# Mutating a minibinder against the chaperone NapD

Our target is the chaperone NapD from Burkholderiales.

Target sequence: MTLPPTSGSSPPAELAPEIHIAGVLVHCRPAALARVERSVAALERAEPFQSSDDGKLVVVVESASSAGVVETIDAMRELPGVLDVSLVYQHAEPASSLEQEIDP

Starting minibinder: SPVKDFLKSVIEELTEKIKSSGKISDKRKEYLLAKVKDIPFDDNIEYSEKEERNIFIDIIDVQAEEPELGGIWPKLRKFAKEHMN

Predicted structure:
Amino acid sequence: MTLPPTSGSSPPAELAPEIHIAGVLVHCRPAALARVERSVAALERAEPFQSSDDGKLVVVVESASSAGVVETIDAMRELPGVLDVSLVYQHAEPASSLEQEIDP
Amino acid sequence: SPVKDFLKSVIEELTEKIKSSGKISDKRKEYLLAKVKDIPFDDNIEYSEKEERNIFIDIIDVQAEEPELGGIWPKLRKFAKEHMN
């Protein structure tokens, strides 16, 4: 009969962990769309979602923090061929709520 | 088609959210409603998948201009994942 050892001190209490999810709209010239889509897909926190051949790309960004969303948007603004990046919508969920949503 | 029906319902919802908002000025409502009216959707037209995607993204383009419209995004994302990919 053994219990797991109680580990030492924890760091000071912080905010509850959250997952930030953002919809982002990227405008680029139509000829640049394929390149921009590949460049966005290479970013750690971003995933291309939908695109139109007139140079609009919808991207989903997920991050543990609001700052991570901002950093990812800023990185997209710097990619070659990107004309504009707009935040469409952002919300945060507690990390514990994701355990309930993992099952469809 | 279920995609066309969805696009119609979202355009209508977007219109109603703009009209009923207490936080959007009348001048800005006029601008946003004009943008919604410019979305090329006609209930009498059958659209290709490509055309439906373009209409879907035009809806997002309007929604992106106004934070008060942001609540529509989760419905847009869920539907597209289930029916458009």
């Amino acid at each position: 009969m053994t219990l797991p050892p109680t580990s030492g001190s924890s760091p000071p209490a912080e905010l509850a962990p959250e997952i930030h999810i953002a919809g982002v709209l990227v405008h680029c010239r139509p000829a640049a769309l394929a390149r921009v889509e590949r460049s966005v897909a290479a970013l750690e926190r971003a995933e291309p979602f939908q695109s139109s051949d007139d140079g609009k790309l919808v991207v989903v960004v997920e991050s543990a923090s609001s700052a991570g969303v901002v950093e990812t948007i800023d990185a997209m603004r710097e990619l070659p061929g990107v004309l504009d990046v707009s935040l469409v919508y952002q919300h945060a969920e507690p990390a514990s709520s994701l355990e309930q949503e993992i099952d469809p | 088609s279920p995609v066309k029906d969805f696009l119609k319902s979202v355009i209508e919802e977007l219109t109603e959210k703009i009209k009923s908002s207490g936080k959007i000025s009348d001048k800005r409502k006029e601008y946003l409603l004009a943008k919604v009216k410019d979305i090329p959707f006609d209930d009498n037209i059958e659209y290709s998948e490509k055309e439906e995607r373009n209409i879907f993204i035009d809806i997002i383009d309007v929604q992106a201009e106004e934070p008060e419209l942001g609540g529509i995004w989760p419905k847009l994302r869920k539907f597209a994942k289930e029916h458009m990919n």

Every structure here is modeled and every effect on binding is predicted, not measured.

1. We begin with Ile57Lys, which comes out far behind the starting design, our first template, in the prediction. Ile57, on the binder's third helix, nestles among the target's Gln50, Ser51, Ser52, Lys56 and Val58. With lysine there, the binder has no reliable placement on NapD. Presumably a positive charge is hard to bury beside a valine and another lysine.

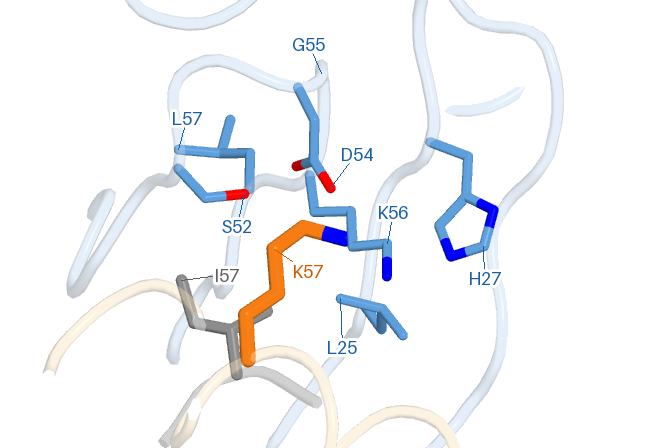
Ile57Lys near the target's Leu25, Ser52 and Lys56, with the old side chain in gray, the new one in orange and target residues in blue. In every panel, a dashed line is a polar contact in that particular model; only those that persist from model to model count as bonds in the text.

2. One turn back along that helix, Arg53Met is strongly disfavored by the calculation. The arginine hydrogen-bonds to the target's Gln50 and rests against its Ser51, while methionine only leans on Gln50. The binder's Arg77 also moves from the target's Phe49 to its Ile21. Losing the polar contact may unsettle the fit more widely.

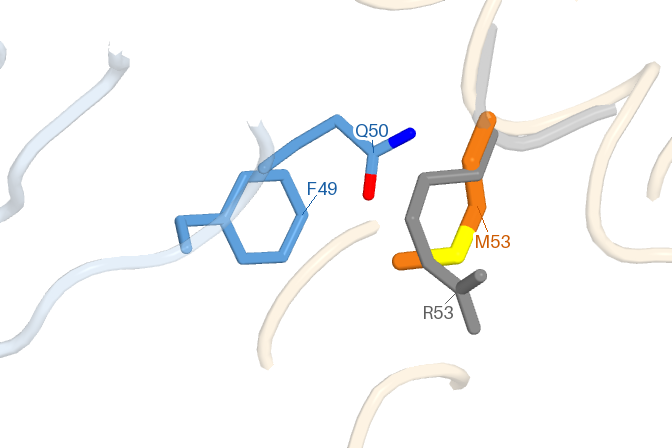
Arg53Met beside the target's Phe49 and Gln50.

3. Now take Ile57Ser, Gly71Lys and Arg77Asn together: the mutant falls far behind in the prediction, with no dependable complex to inspect. Serine removes most of the nonpolar bulk of the binder's Ile57. On helix 4, lysine replaces a glycine that grazes the target's Tyr89, and asparagine replaces an arginine that lies against the target's Phe49 and Val60 and pairs with its Glu62. Any of these could contribute.

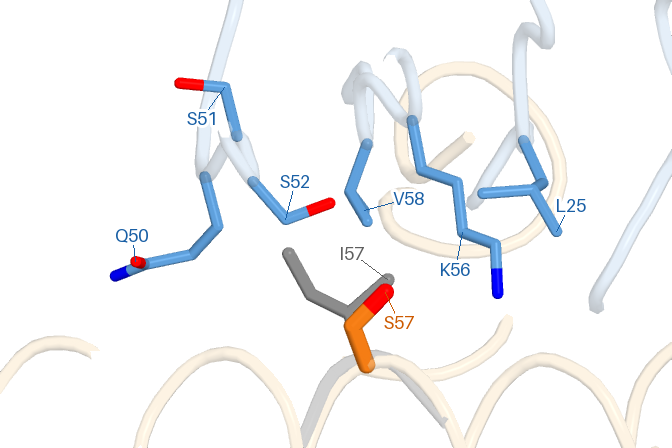
Ile57Ser among the target's Gln50, Ser51, Ser52, Lys56 and Val58.

4. The calculation heavily disfavors Ala80Pro. Ala80, on helix 4, sets its methyl group against the target's Phe49, whereas proline gives that up and only brushes the neighboring Gln50. Proline also lacks the backbone hydrogen that a helix needs for its internal bonding, so it may distort this stretch of the binder.

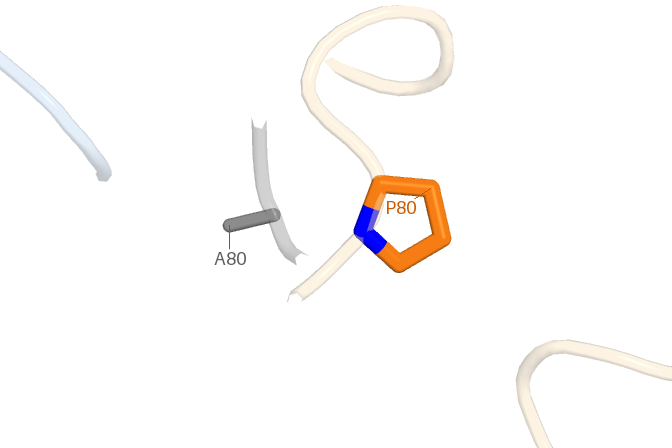
A close view of Ala80Pro in the binder.

5. Asp61Gln, Gly71Arg and Ala80Ile also finish far behind in the prediction, and no convincing binding arrangement emerges. In the template, Asp61 on helix 3 touches the target's Leu25 and forms a salt bridge with its Lys56, which neutral glutamine cannot do. The other mutations add bulk near the target's Tyr89 and Phe49. Lost charge pairing and crowding are both plausible causes.

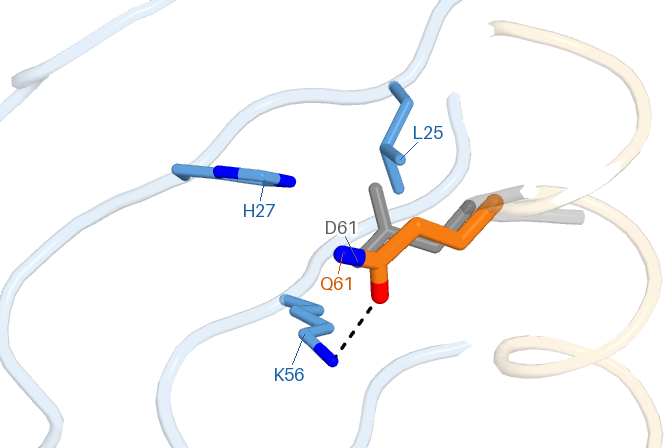
Asp61Gln with the target's Leu25, His27 and Lys56.

6. Combining Asn54Leu, Phe56Ser and Gly71Val gives a mutant that the calculation strongly disfavors and cannot place with confidence. The binder's Asn54 and Gly71 make only glancing contacts in the template, but its Phe56, on helix 3, lies against the target's Gln50. Removing that ring is a natural suspect, though this mutant does not isolate it.

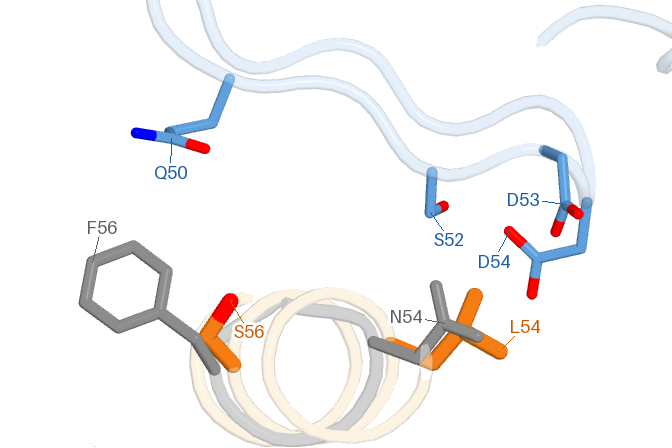
Phe56Ser and Asn54Leu near the target's Gln50, Ser52, Asp53 and Asp54.

7. With Asp61Glu, Gln63Arg and Arg77Ala, we again land far behind in the prediction. Glutamate preserves the salt bridge to the target's Lys56, and the new Arg63 on helix 3 hydrogen-bonds to the backbone of the target's Val88. Ala77 still reaches the target's Phe49 but loses its Val60 and Glu62, and the binder's Lys81 leaves Phe49. The losses along helix 4 seem to outweigh the gain.

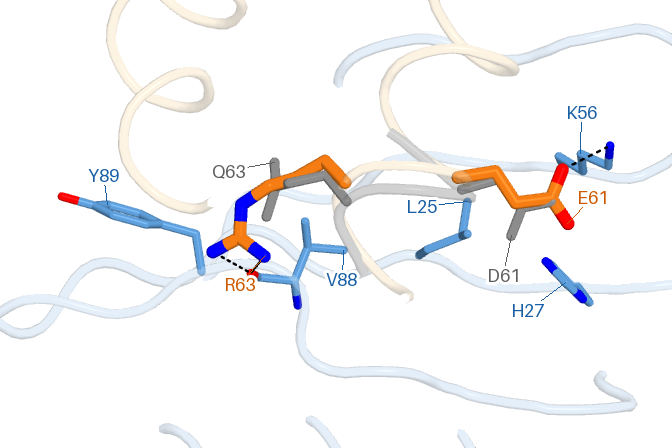
Asp61Glu and Gln63Arg with the target's Leu25, Lys56, Val88 and Tyr89.

8. Gly70Ser comes out ahead in the prediction and gives us a new template. Before and after, this helix 4 residue only skims the target's Val88 and Tyr89, so its contacts do not explain the improvement. One possibility is that replacing a flexible glycine steadies the helix.

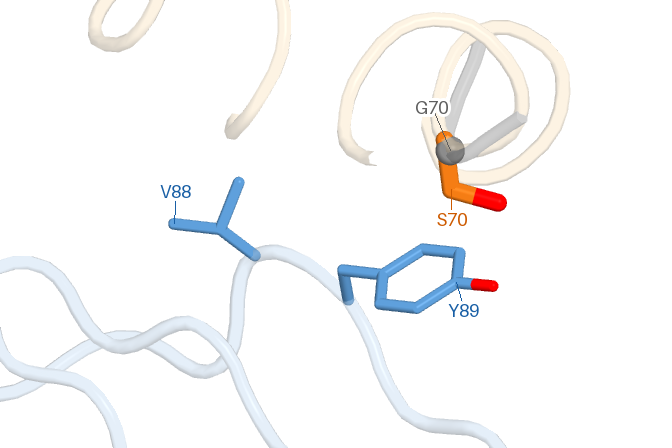
Gly70Ser next to the target's Val88 and Tyr89.

9. On that template, Asn54Gln, Arg77Ala and Met84Glu are disfavored by the calculation. The binder gains hydrogen bonds from Gln54 to the target's Asp54 and from Asp61 to the target's His27, while its Glu84 finds no lasting partner. But Ala77 gives up the target's Val60 and Glu62 and scarcely reaches its Phe49, which the binder's Lys81 also leaves. As in mutant 7, new hydrogen bonds apparently fail to pay for thinner coverage there.

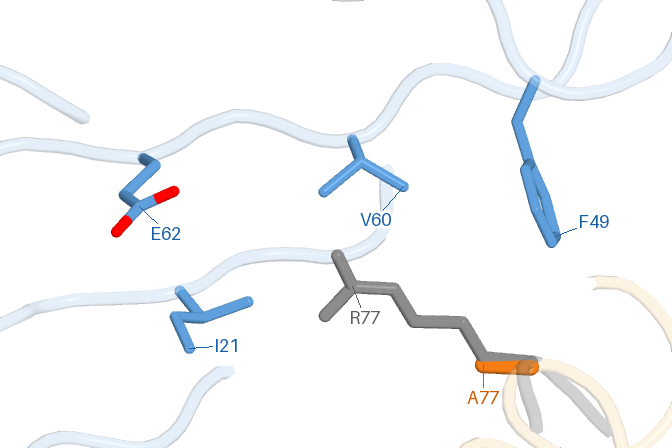
Arg77Ala facing the target's Ile21, Phe49, Val60 and Glu62.

10. The prediction puts Ile57Gln, Trp73Val and Arg77Val far behind, without a trustworthy docked structure. The template's Trp73, on helix 4, spreads over the target's Gly23, Val58, Val88 and Tyr89. Valine has neither its breadth nor the reach of Arg77, and glutamine makes binder position 57 polar. Several central contacts change at once, so we cannot apportion the damage.

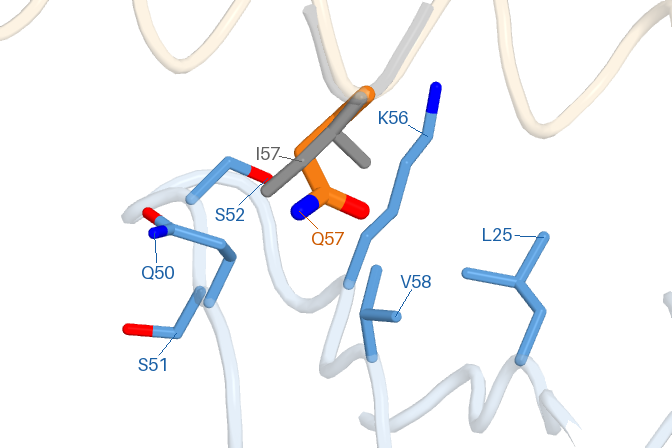
Ile57Gln among the target's Gln50, Ser51, Ser52, Lys56 and Val58.

11. Ile60Gly, on its own, is sharply disfavored by the calculation. Ile60 projects from helix 3 to bridge the target's Val58 and Val88, and without it the model finds no settled way to bind. Glycine probably leaves a hole over this hydrophobic patch, and it may loosen the helix too.

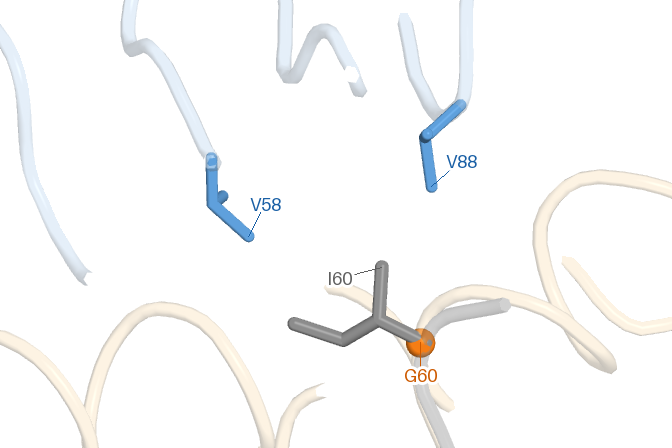
Ile60Gly opposite the target's Val58 and Val88.

12. Next are Asn54Thr, Trp73Val and Ala80Gly, which come out far behind in the prediction. Val73 keeps only the target's Tyr89, and Gly80 hardly meets its Phe49. On the binder's third helix, Phe56 loses the target's Gln50, Ile60 its Val58, and Gln63 a hydrogen bond to its Val88. New contacts, including Thr54 against the target's Ser52, do not compensate. The smaller helix 4 side chains may let the whole interface shift.

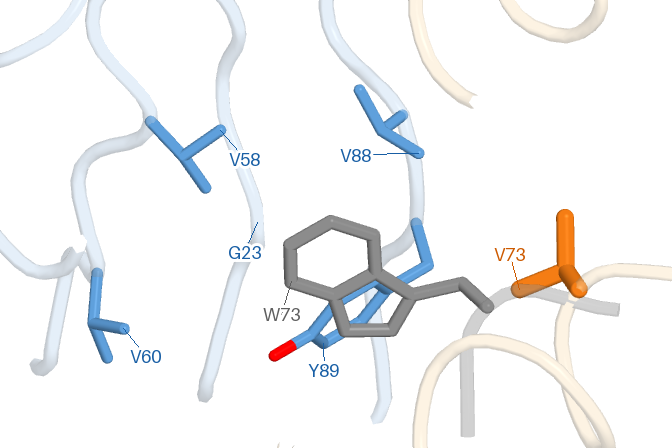
Trp73Val with the target's Gly23, Val58, Val60, Val88 and Tyr89.

13. The calculation favors Gln63Leu, which joins Ser70 in the template. Glutamine hydrogen-bonds to the backbone of the target's Val88, and leucine trades that bond for nonpolar contact with the same residue. The binder's Phe56 also gains the target's Phe49, while its Ala64 slips off Val88. A hydrophobic, helix-friendly side chain seems to be worth more here than the hydrogen bond.

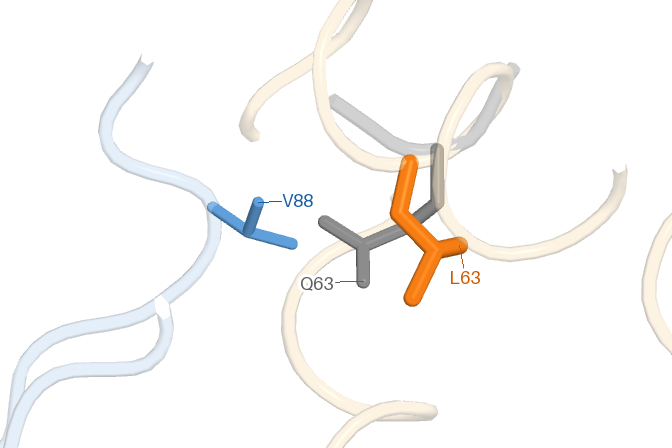
Gln63Leu beside the target's Val88.

14. Pro2Ile, Ile57Val and Ile72Leu come out ahead in the prediction, and all three pass into the template. Valine, smaller but still branched and nonpolar, keeps every target neighbor that Ile57 has. The binder's Asn54 now meets the target's Ser52 and hydrogen-bonds to the backbone of its Asp53, and the binder's Asp61 settles against the target's Lys56. Perhaps valine lets helix 3 sit closer. Binder positions 2 and 72, on helices 1 and 4, make no persistent target contact but could help through the fold.

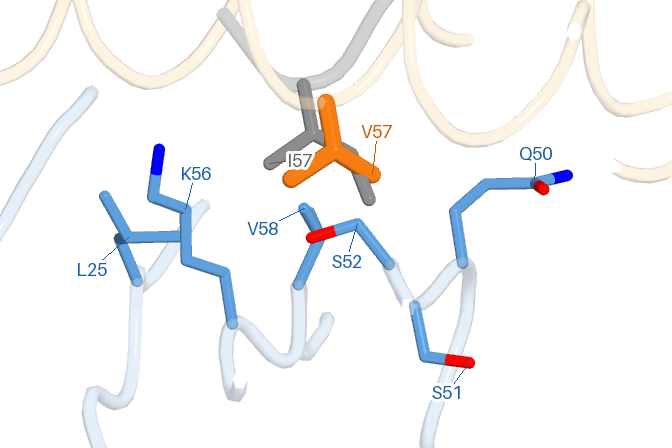
Ile57Val among the target's Gln50, Ser51, Ser52, Lys56 and Val58.

15. Ala80Ser draws about level in the prediction, so the template keeps alanine. Serine stays against the target's Phe49 and adds a hydrogen bond to its Gln50. Elsewhere there are gains and losses: the binder's Arg77, for instance, pairs with the target's Glu47 but leaves its Val60, and the binder's Ile60 loses the target's Val88. These exchanges appear to cancel.

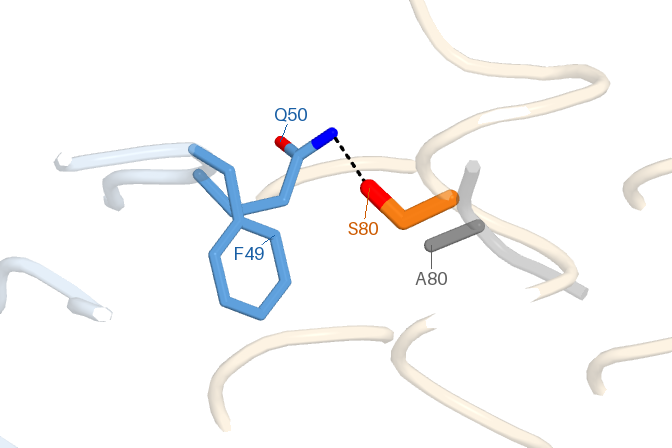
Ala80Ser next to the target's Phe49 and Gln50.

16. Together, Asp61Thr, Pro74Ala and Asn85Tyr are disfavored by the calculation. Threonine still touches the target's Leu25 but loses both the close contact and the salt bridge with its Lys56. On helix 4, Ala74 gives up proline's contact with the target's Tyr89, while Tyr85 at the binder's tip only grazes the target's Gln50. Either the lost charge pair or the lost proline contact could account for the decline.

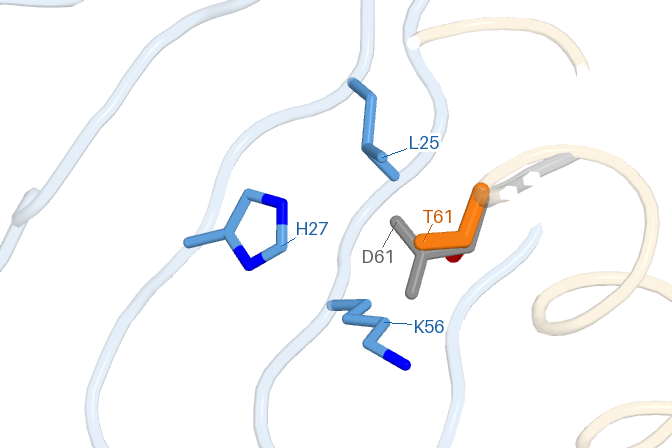
Asp61Thr with the target's Leu25, His27 and Lys56.

17. Ile60Glu drops far behind in the prediction, leaving no credible bound arrangement. The mutation puts a carboxylate where isoleucine meets the target's Val58 and Val88, and valines offer a charge nothing in return for the water it sheds. Alongside the glycine mutant, this suggests that the position needs bulk, and that the bulk must be nonpolar.

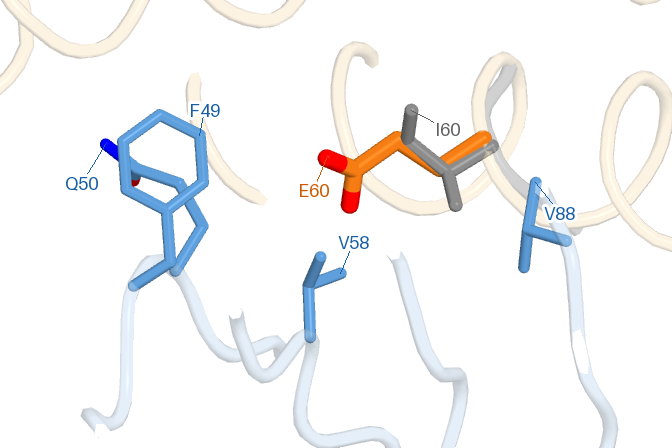
Ile60Glu near the target's Phe49, Gln50, Val58 and Val88.

18. The calculation disfavors Ile60Leu, Leu63Val and Ser70Ala as a set. Leu60 holds the target's Val58 but lets go of its Val88, which the shorter Val63 now only brushes. Ala70 stays as peripheral as serine. The binder's Asp61 gains a hydrogen bond to the target's His27, but its Phe56 loses the target's Phe49. Poorer coverage of Val88 is a likely cause, which would mean that shape matters even among hydrophobic residues.

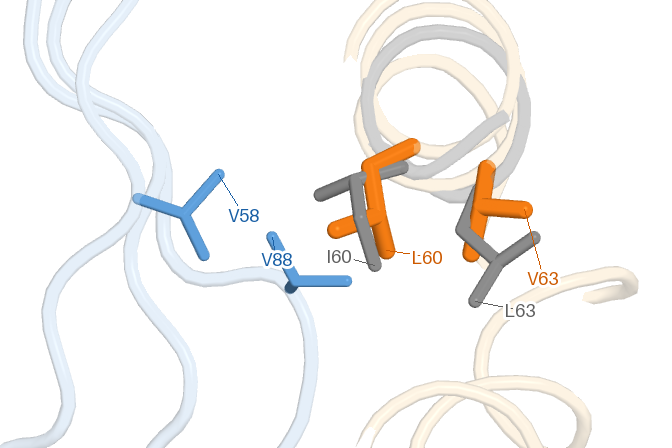
Ile60Leu and Leu63Val opposite the target's Val58 and Val88.

19. Phe56Trp is roughly tied with the template in the prediction and is not carried forward. Tryptophan retains the target's Phe49 and Gln50 and extends to its Val58, while the binder's Asn54 adds a hydrogen bond to the target's Ser52. There seems to be room for a larger ring, but the contacts do not tell us why it brings no benefit.

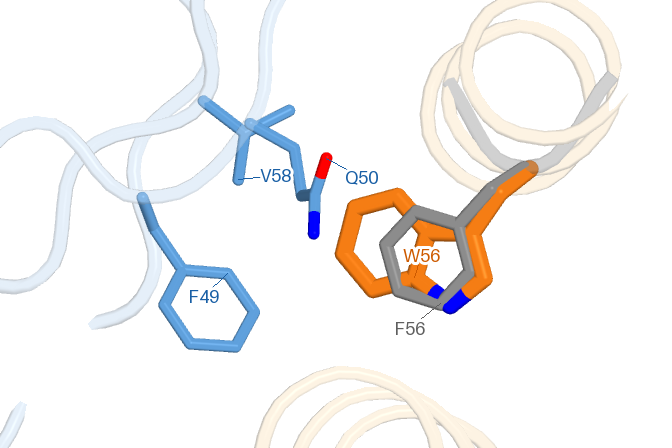
Phe56Trp with the target's Phe49, Gln50 and Val58.

The best design overall is mutant 14, which carries Pro2Ile, Ile57Val, Gln63Leu, Gly70Ser and Ile72Leu and comes out far ahead of the starting design in the prediction.

Its sequence: SIVKDFLKSVIEELTEKIKSSGKISDKRKEYLLAKVKDIPFDDNIEYSEKEERNIFVDIIDVLAEEPELSGLWPKLRKFAKEHMN

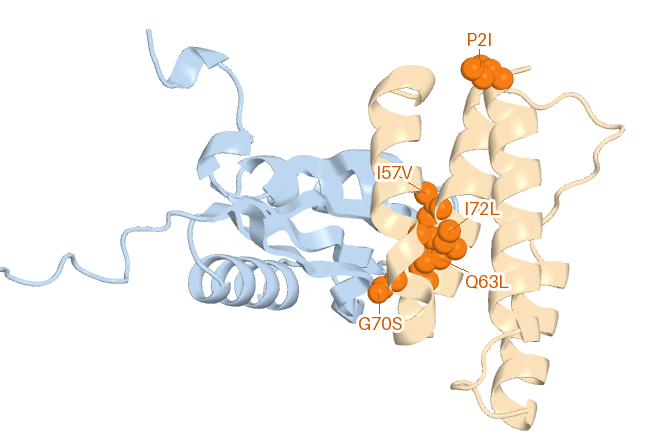
The final complex, with the target in pale blue, the binder in pale orange and the side chains that differ from the start as orange spheres.

So what does NapD want from a binder? The predictions favor two helices laid against its strands, with a closely fitted nonpolar center. On helix 3, that means a branched hydrophobic residue such as valine at 57, isoleucine at 60 to span the target's Val58 and Val88, and leucine at 63 to cover Val88. Binder position 56 accepts either phenylalanine or tryptophan against the target's Phe49 and Gln50.

On helix 4, the favored designs keep the broad ring of Trp73 over the target's Gly23, Val58, Val60 and Tyr89, with the binder's Pro74 also against Tyr89. The binder's long Arg77 and Lys81 and a small residue at 80, alanine or serine, gather around the target's Phe49. Serine is preferred to glycine at binder position 70.

Around that center, the binder's Asp58 and Asp61 pair with the target's Lys56, and its Lys50 and Asn54 engage the target's Asp53. The case for keeping binder residues 61, 73, 74 and 77 rests on combined mutations, so it is less certain.

The predictions argue against charge at binder positions 57 and 60, glycine at 60, proline at 80, and shrinking the large side chains at 56, 73 and 77. They also disfavor methionine in place of the binder's Arg53, although that arginine is not among the final design's main contacts. Across these mutants, the calculation rewards keeping the target's nonpolar surface covered more consistently than it rewards adding hydrogen bonds.